# Shaping a minibinder against the Death-on-curing protein

An arginine, long and positively charged, projects from a helix at the edge of a largely nonpolar patch on the Death-on-curing protein from Pseudomonadota. That surface was the target for an 83-residue minibinder.

Target sequence: MGEVTEPVWIEAELALAIHDRQLAEHGGPIGVRDAAALESALGRPRNQWAYGESDLCALAAAYAYGVARNHPFTDGNKRTAWVLARLFLALNNVQVGFAPEDAIQMVLALASGSLGEGEVARWFKARLS

Starting binder: MKKKKKKSKKELIEEMLEELVELFEDLIRDLQPDGTLDEKDKEIVYLAFRALMKNKGADDEEIKELFERVLKEALKRLRAEAQ

The predicted pose of the binder on its target:
């Protein structure tokens, strides 16, 4: 029996550092708008794993969905959601390939509410390298 | 490949060094496409590295030592790519 490896999780300190970078690069109002919303968004994939979700693409989608929809930051939620999901997959040895314009459209659809969490998970799964 | 008796977590992490460098090379490229790394990006890279290494069982001293090696090599590769 091989070991079942708990995924590498993104904690608040890392998410905050990523968000700070997005603001430094692109501008916008600084700050955490809702700290509880951030903790809820970061806890979402961990809770799903605890209840049996083993698909790393689904867990990455939970990061993106939680940040994009919970709006824990004053600004930069869309970009932060995307980077967190990408970073989670990278840290867990999941490679995805995509055309930049496809990624932009997915992130915009997620942020607008026209794309659900399951659809984000399938978006990643369709692009596994 | 010879059959291994037992390896420390530090030894296993050392054997992964090439894969770690490749992973963090890719991460840095995503953060800074031109391959330069400012203080904010270095903090992100460190926190990501720490998250990964803690998952692998490394302690704080191992993390600090390995981060310096991995970061130095990843940046070296990114600069070579820019040529």
């Amino acid at each position: 029996m091989g070991e079942v490896t708990e995924p590498v999780w993104i904690e608040a300190e890392l998410a905050l550092a990523i968000h700070d970078r997005q603001l430094a690069e692109h501008g916008g109002p600084i700050g955490v708008r809702d700290a509880a919303a951030l903790e809820s968004a970061l806890g979402r994939p961990r809770n799903q794993w605890a209840y049996g979700e083993s698909d790393l693409c689904a867990l990455a989608a939970a990061y993106a969905y939680g940040v994009a929809r919970n709006h824990p930051f004053t600004d930069g939620n869309k970009r932060t959601a995307w980077v967190l999901a990408r970073l989670f997959l990278a840290l867990n040895n999941v490679q995805v390939g995509f055309a930049p314009e496809d990624a932009i459209q997915m992130v915009l659809a997620l942020a607008s509410g026209s794309l659900g969490e399951g659809e984000v998970a399938r978006w990643f799964k369709a692009r596994l390298s | 490949m010879k059959k291994k008796k037992k390896k420390s977590k530090k030894e296993l992490i050392e054997e992964m060094l090439e894969e770690l460098v490749e992973l963090f090379e890719d991460l840095i490229r995503d953060l800074q496409p031109d391959g330069t790394l400012d203080e904010k990006d270095k903090e992100i890279v460190y926190l990501a590295f720490r998250a990964l290494m803690k998952n692998k069982g490394a302690d704080d001293e191992e993390i600090k030592e390995l981060f310096e090696r991995v970061l130095k090599e990843a940046l070296k590769r990114l600069r070579a790519e820019a040529q």

Nothing was measured experimentally; all structures and binding effects were computational predictions.

Initially, binder helix 1 lay against the target's Arg86, Leu87, Ala90 and Leu91, while helix 2 ran along the target from Glu13 to Ala24, past that arginine, Arg21. Each variant was built on the best design so far, the incumbent, and compared with it. All mutations were in the binder.

## 1. p.Lys40Met

Lys40, in binder helix 2, rested against the target's Ala24. Under p.Lys40Met, the interface was predicted to become stronger, and the variant became the incumbent. Methionine reached the target's Asp20 and Arg21 as well as Ala24. An uncharged, flexible chain probably lay more comfortably beside the arginine than another positive charge had.

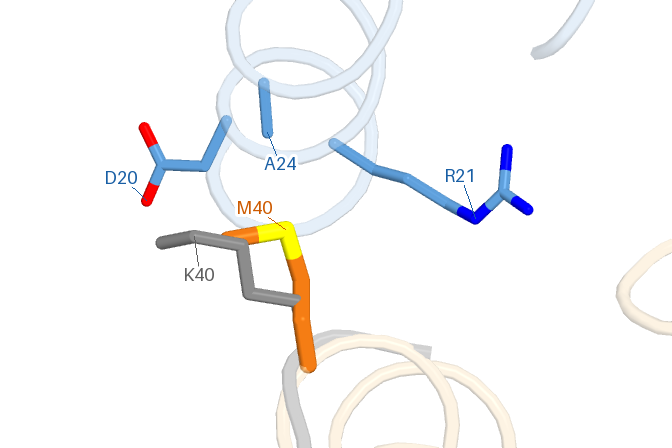
p.Lys40Met, with the old side chain in gray, the new in orange, and target Asp20, Arg21 and Ala24 in blue. These views use one predicted model apiece and draw its polar contacts as dashes; a bond that most other predictions lack is treated as absent in the text.

## 2. p.Asp30Val

Asp30, in helix 1, formed a salt bridge with the target's Arg86. For binding, p.Asp30Val was predicted to be beneficial, and it was kept. Valine packed against target Arg86 and Leu87. Binder Asp26 gained a hydrogen bond to target Gln95, while binder Asn55 lost its hold on target residues 6 to 8. Nonpolar packing may have been worth more than an exposed ion pair.

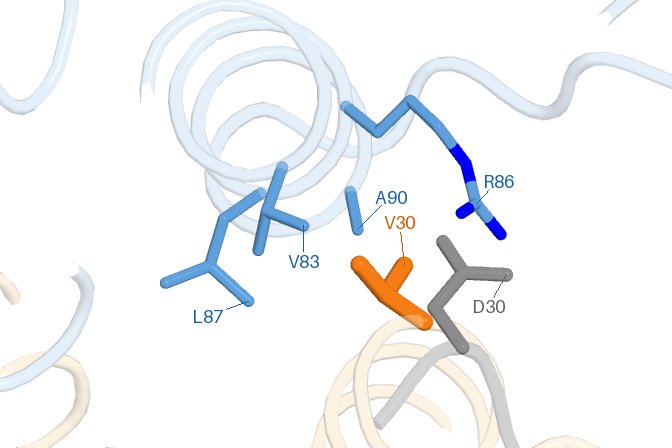
p.Asp30Val, with the old binder laid onto the new pose, beside target Val83, Arg86, Leu87 and Ala90.

## 3. p.Ala48Val

Ala48, in helix 2, touched the target's Leu91. Modelling placed p.Ala48Val far below the incumbent, and it was discarded. No reliable bound arrangement emerged. The likely cause was crowding, since valine branches close to the backbone, where the helix approached the target.

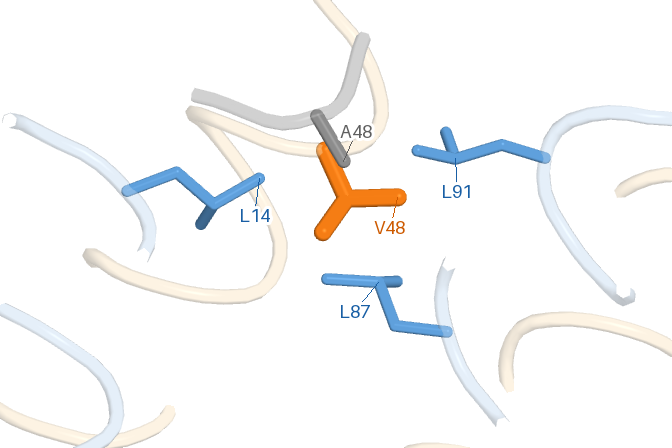
p.Ala48Val near target Leu14, Leu87 and Leu91.

## 4. p.Ile44Phe

Ile44, in helix 2, nestled among the target's Leu14, Ala17, Ile18 and Arg21. Under p.Ile44Phe, the modelled interface became much weaker, so isoleucine stayed. Phenylalanine lost Arg21, and binder Leu27 came away from target Leu87 and Ala90. The rigid ring probably fitted poorly and disturbed the seating of helix 1.

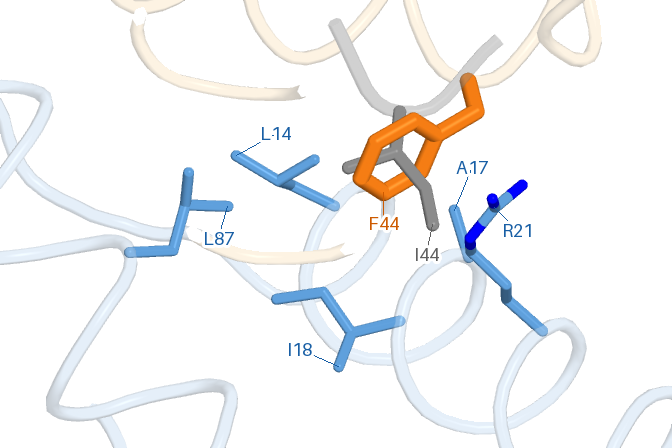
p.Ile44Phe among target Leu14, Ala17, Ile18, Arg21 and Leu87.

## 5. p.Asn55Ala

Binder Asn55, in helix 2, now only brushed the target's Glu6 and Val8. For binding, p.Asn55Ala was predicted to be neutral, and the incumbent stood. Alanine made no lasting contact, suggesting that the asparagine had contributed little.

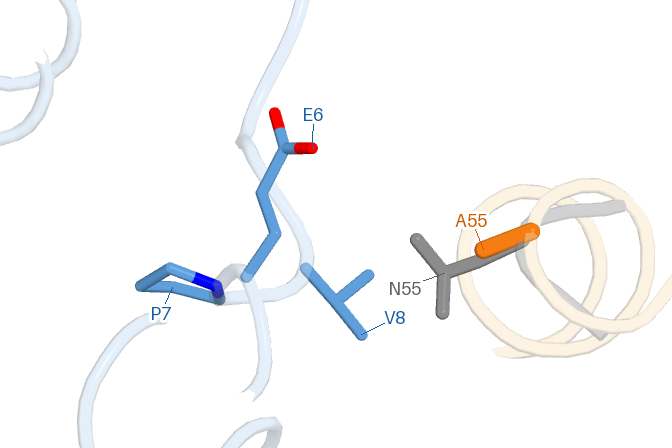
p.Asn55Ala beside target Glu6, Pro7 and Val8.

## 6. p.Asp26Gly

Asp26, in helix 1, hydrogen-bonded to the target's Gln95. The prediction put p.Asp26Gly about level with the incumbent, and it was not adopted. Glycine lost the bond and merely grazed target Ala90. Perhaps the bond was worth little, or shedding the charge offset its loss.

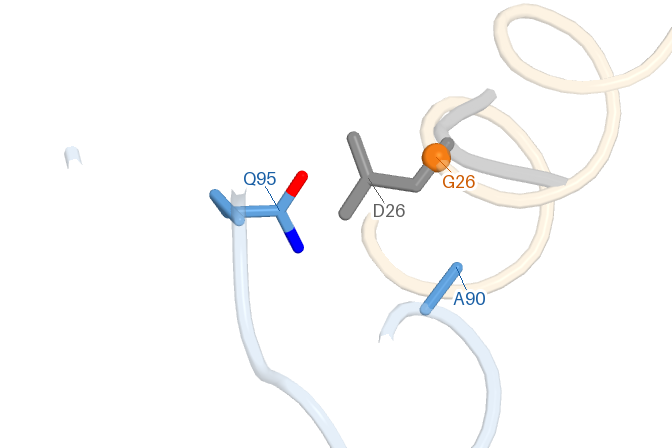
p.Asp26Gly near target Ala90 and Gln95.

## 7. p.Ala51Ser

Ala51, in helix 2, lightly touched the target's Val8 and Trp9. Under p.Ala51Ser, the interface was expected to be neither stronger nor weaker, so alanine remained. Serine skimmed the same residues and target Glu11, its hydroxyl apparently finding no firm partner.

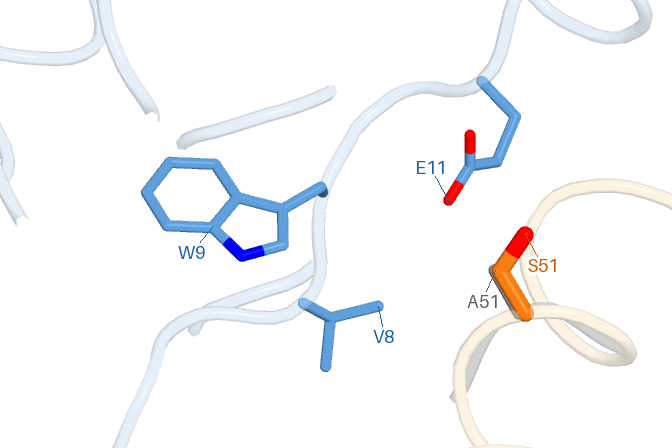
p.Ala51Ser beside target Val8, Trp9 and Glu11.

## 8. p.Gln32Arg

Gln32, in a binder loop, had only glancing contact with the target's Arg21. For predicted binding, p.Gln32Arg was roughly neutral, and it was left behind. The new arginine brought a like charge near Arg21, but water may have screened the repulsion at this peripheral position.

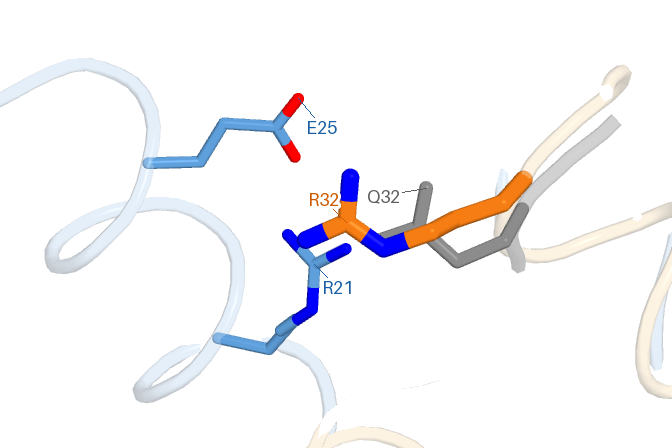
p.Gln32Arg near target Arg21 and Glu25.

## 9. p.Val30Ala and p.Ile44Leu

Binder Val30 lay against the target's Arg86 and Leu87, and binder Ile44 against Leu14, Ala17, Ile18 and Arg21. Modelling placed the pair below the incumbent, and both mutations were dropped. Ala30 made no steady contact, Leu44 missed target Leu14, and binder Leu27 lost target Ala90 and Leu91. Thinner nonpolar packing was a plausible cause, though the two mutations' effects could not be separated.

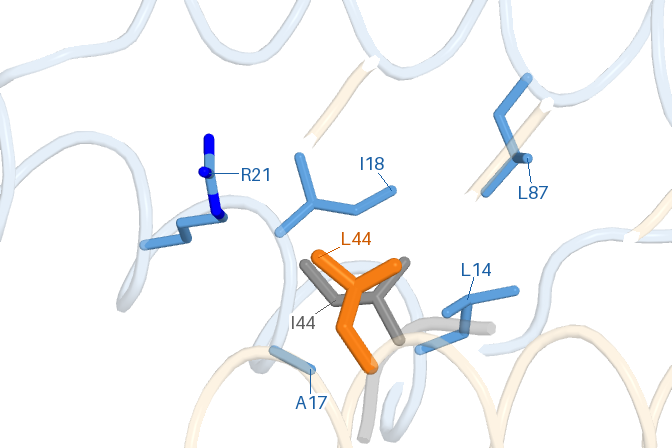
p.Ile44Leu among target Leu14, Ala17, Ile18, Arg21 and Leu87.

## 10. p.Glu22Lys and p.Asp26Ser

In helix 1, Glu22 had no stable target contact, while Asp26 bonded to the target's Gln95. Under these mutations, the interface was predicted to strengthen, and both entered the incumbent. Ser26 preserved the hydrogen bond, and Lys22 also stayed clear of the target. The contacts did not explain the gain, and neither mutation could be credited alone.

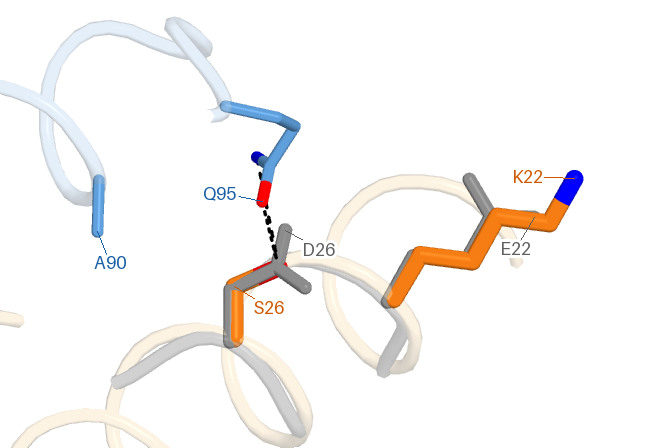
p.Asp26Ser and p.Glu22Lys, with target Ala90 and Gln95.

## 11. p.Leu27Met

Leu27, in helix 1, covered the target's Leu87, Ala90 and Leu91. For binding, p.Leu27Met was computed to be about neutral, and leucine was retained. Methionine held only Leu87. Binder Leu31 lost a backbone hydrogen bond to target Arg21, but binder Asp38 gained a salt bridge to that arginine, which may have compensated.

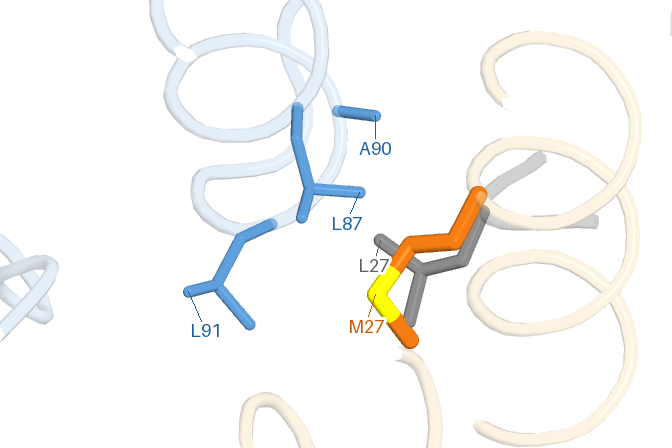
p.Leu27Met against target Leu87, Ala90 and Leu91.

## 12. p.Asp41Glu and p.Ala48Val

In helix 2, Asp41 packed against and ion-paired with the target's Arg21, while Ala48 touched target Leu91. The prediction put this variant far below the incumbent, and it was rejected. No dependable complex was found. Because p.Ala48Val alone had done the same, it probably sufficed, leaving the glutamate's effect unknown.

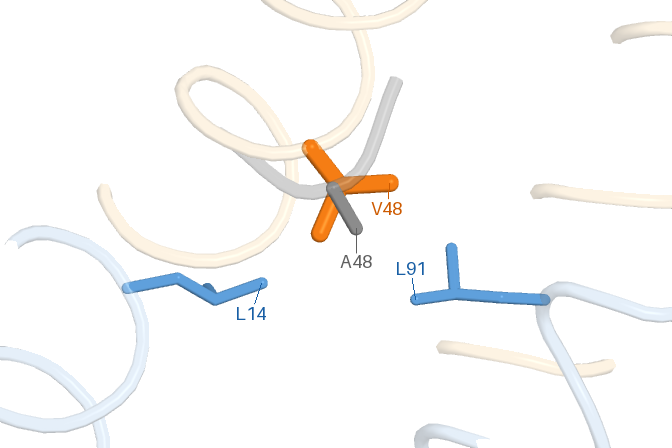
p.Ala48Val beside target Leu14 and Leu91.

## 13. p.Leu31Lys

Leu31, in helix 1, packed against the target's Leu87, and its backbone hydrogen-bonded to target Arg21. Under p.Leu31Lys, the predicted interface became much weaker, so leucine stayed. Lysine only grazed target Val83. Binder Leu23 and Leu27 lost target Leu91, and binder Ser26 lost target Gln95. A charge on this nonpolar surface seemed to have loosened much of the helix.

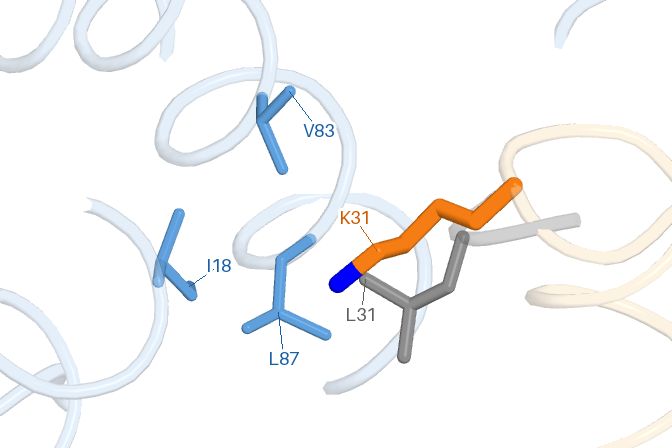
p.Leu31Lys near target Ile18, Val83 and Leu87.

## 14. p.Ala48Asp

Binder Ala48 still sat against the target's Leu91. For binding, p.Ala48Asp was predicted to be severely detrimental, and it was discarded. Again, no trustworthy docking emerged. Both valine and aspartate exceed alanine in size, which suggested a lack of room, and burying a charge would add a further cost.

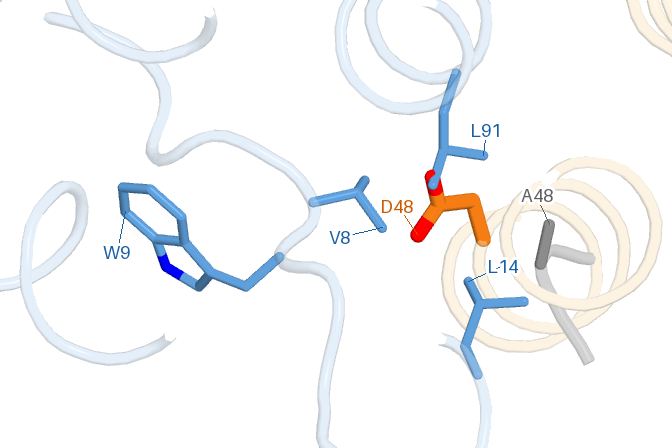
p.Ala48Asp, laid onto the earlier design's pose, with target Val8, Trp9, Leu14 and Leu91.

## 15. p.Leu23Arg and p.Asp41Glu

Leu23, in helix 1, touched the target's Leu91, while Asp41, in helix 2, paired with target Arg21. Modelling placed this variant above the incumbent, and both mutations were carried forward. Arg23 packed against target Leu91 and Asn93 and hydrogen-bonded to the Leu91 backbone. Glu41 kept the salt bridge, and binder Asp38 also paired with Arg21, although binder Leu31 lost its backbone bond there. Either the new hydrogen bond or the extra ion pair could have helped, so the credit remained undivided.

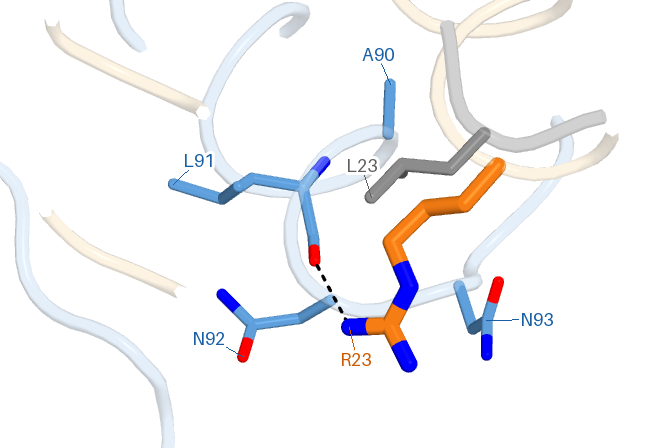
p.Leu23Arg beside target Ala90, Leu91, Asn92 and Asn93.

## 16. p.Glu19Leu and p.Glu43Arg

Glu19, in helix 1, brushed the target's Asn93, while Glu43, in helix 2, sat near the like-charged target Glu13. Under these mutations, the interface was predicted to become much weaker, and neither was kept. Arg43 formed a salt bridge with Glu13, but Leu19 found no steady partner. Binder Leu31, Asp38 and Ile44 lost packing against target Leu87, Arg21 and Leu14, respectively. Those losses may have outweighed the new bridge, though which mutation caused them was unclear.

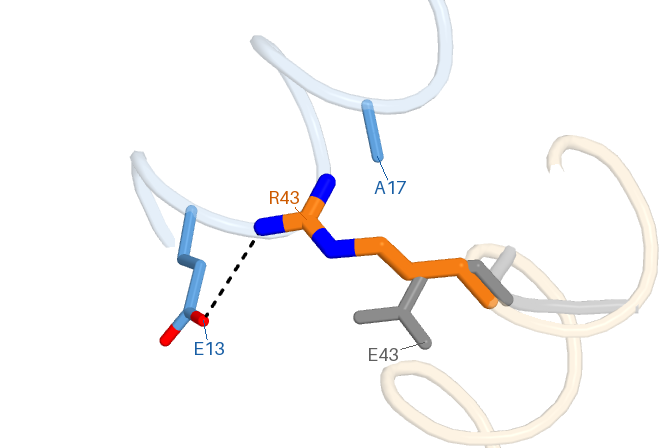
p.Glu43Arg near target Glu13 and Ala17.

## The resulting binder

Variant 15 was the best overall, with a confidently modelled interface and predicted binding far better than that of the starting design. It carried p.Glu22Lys, p.Leu23Arg, p.Asp26Ser, p.Asp30Val, p.Lys40Met and p.Asp41Glu.

Final binder: MKKKKKKSKKELIEEMLEELVKRFESLIRVLQPDGTLDEMEKEIVYLAFRALMKNKGADDEEIKELFERVLKEALKRLRAEAQ

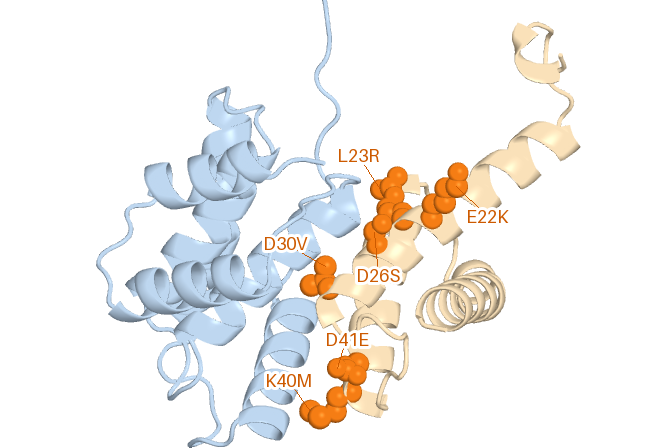
The final complex, with the target in pale blue, the binder in pale orange and side chains differing from the start as orange spheres.

## What the target wanted

The predictions favored a closely fitted nonpolar core. Binder Leu27, Val30 and Leu31 covered the patch around target Leu87, with methionine tolerated at 27. Binder Ile44 and Leu47 met the surface around target Leu14, and position 48 did best as a small alanine.

Around target Arg21, the favored design placed nonpolar Met40 and acidic Asp38 and Glu41. At the rim, binder Arg23 bonded to the backbone of target Leu91, Ser26 to target Gln95, and Arg50 to target Glu13, although their individual worth was not established. The substitutions tried at binder positions 32, 51 and 55 made little predicted difference.

The predictions argued against enlarging binder position 48, placing an aromatic ring at 44, putting lysine at 31, or accepting a new salt bridge at the expense of core packing.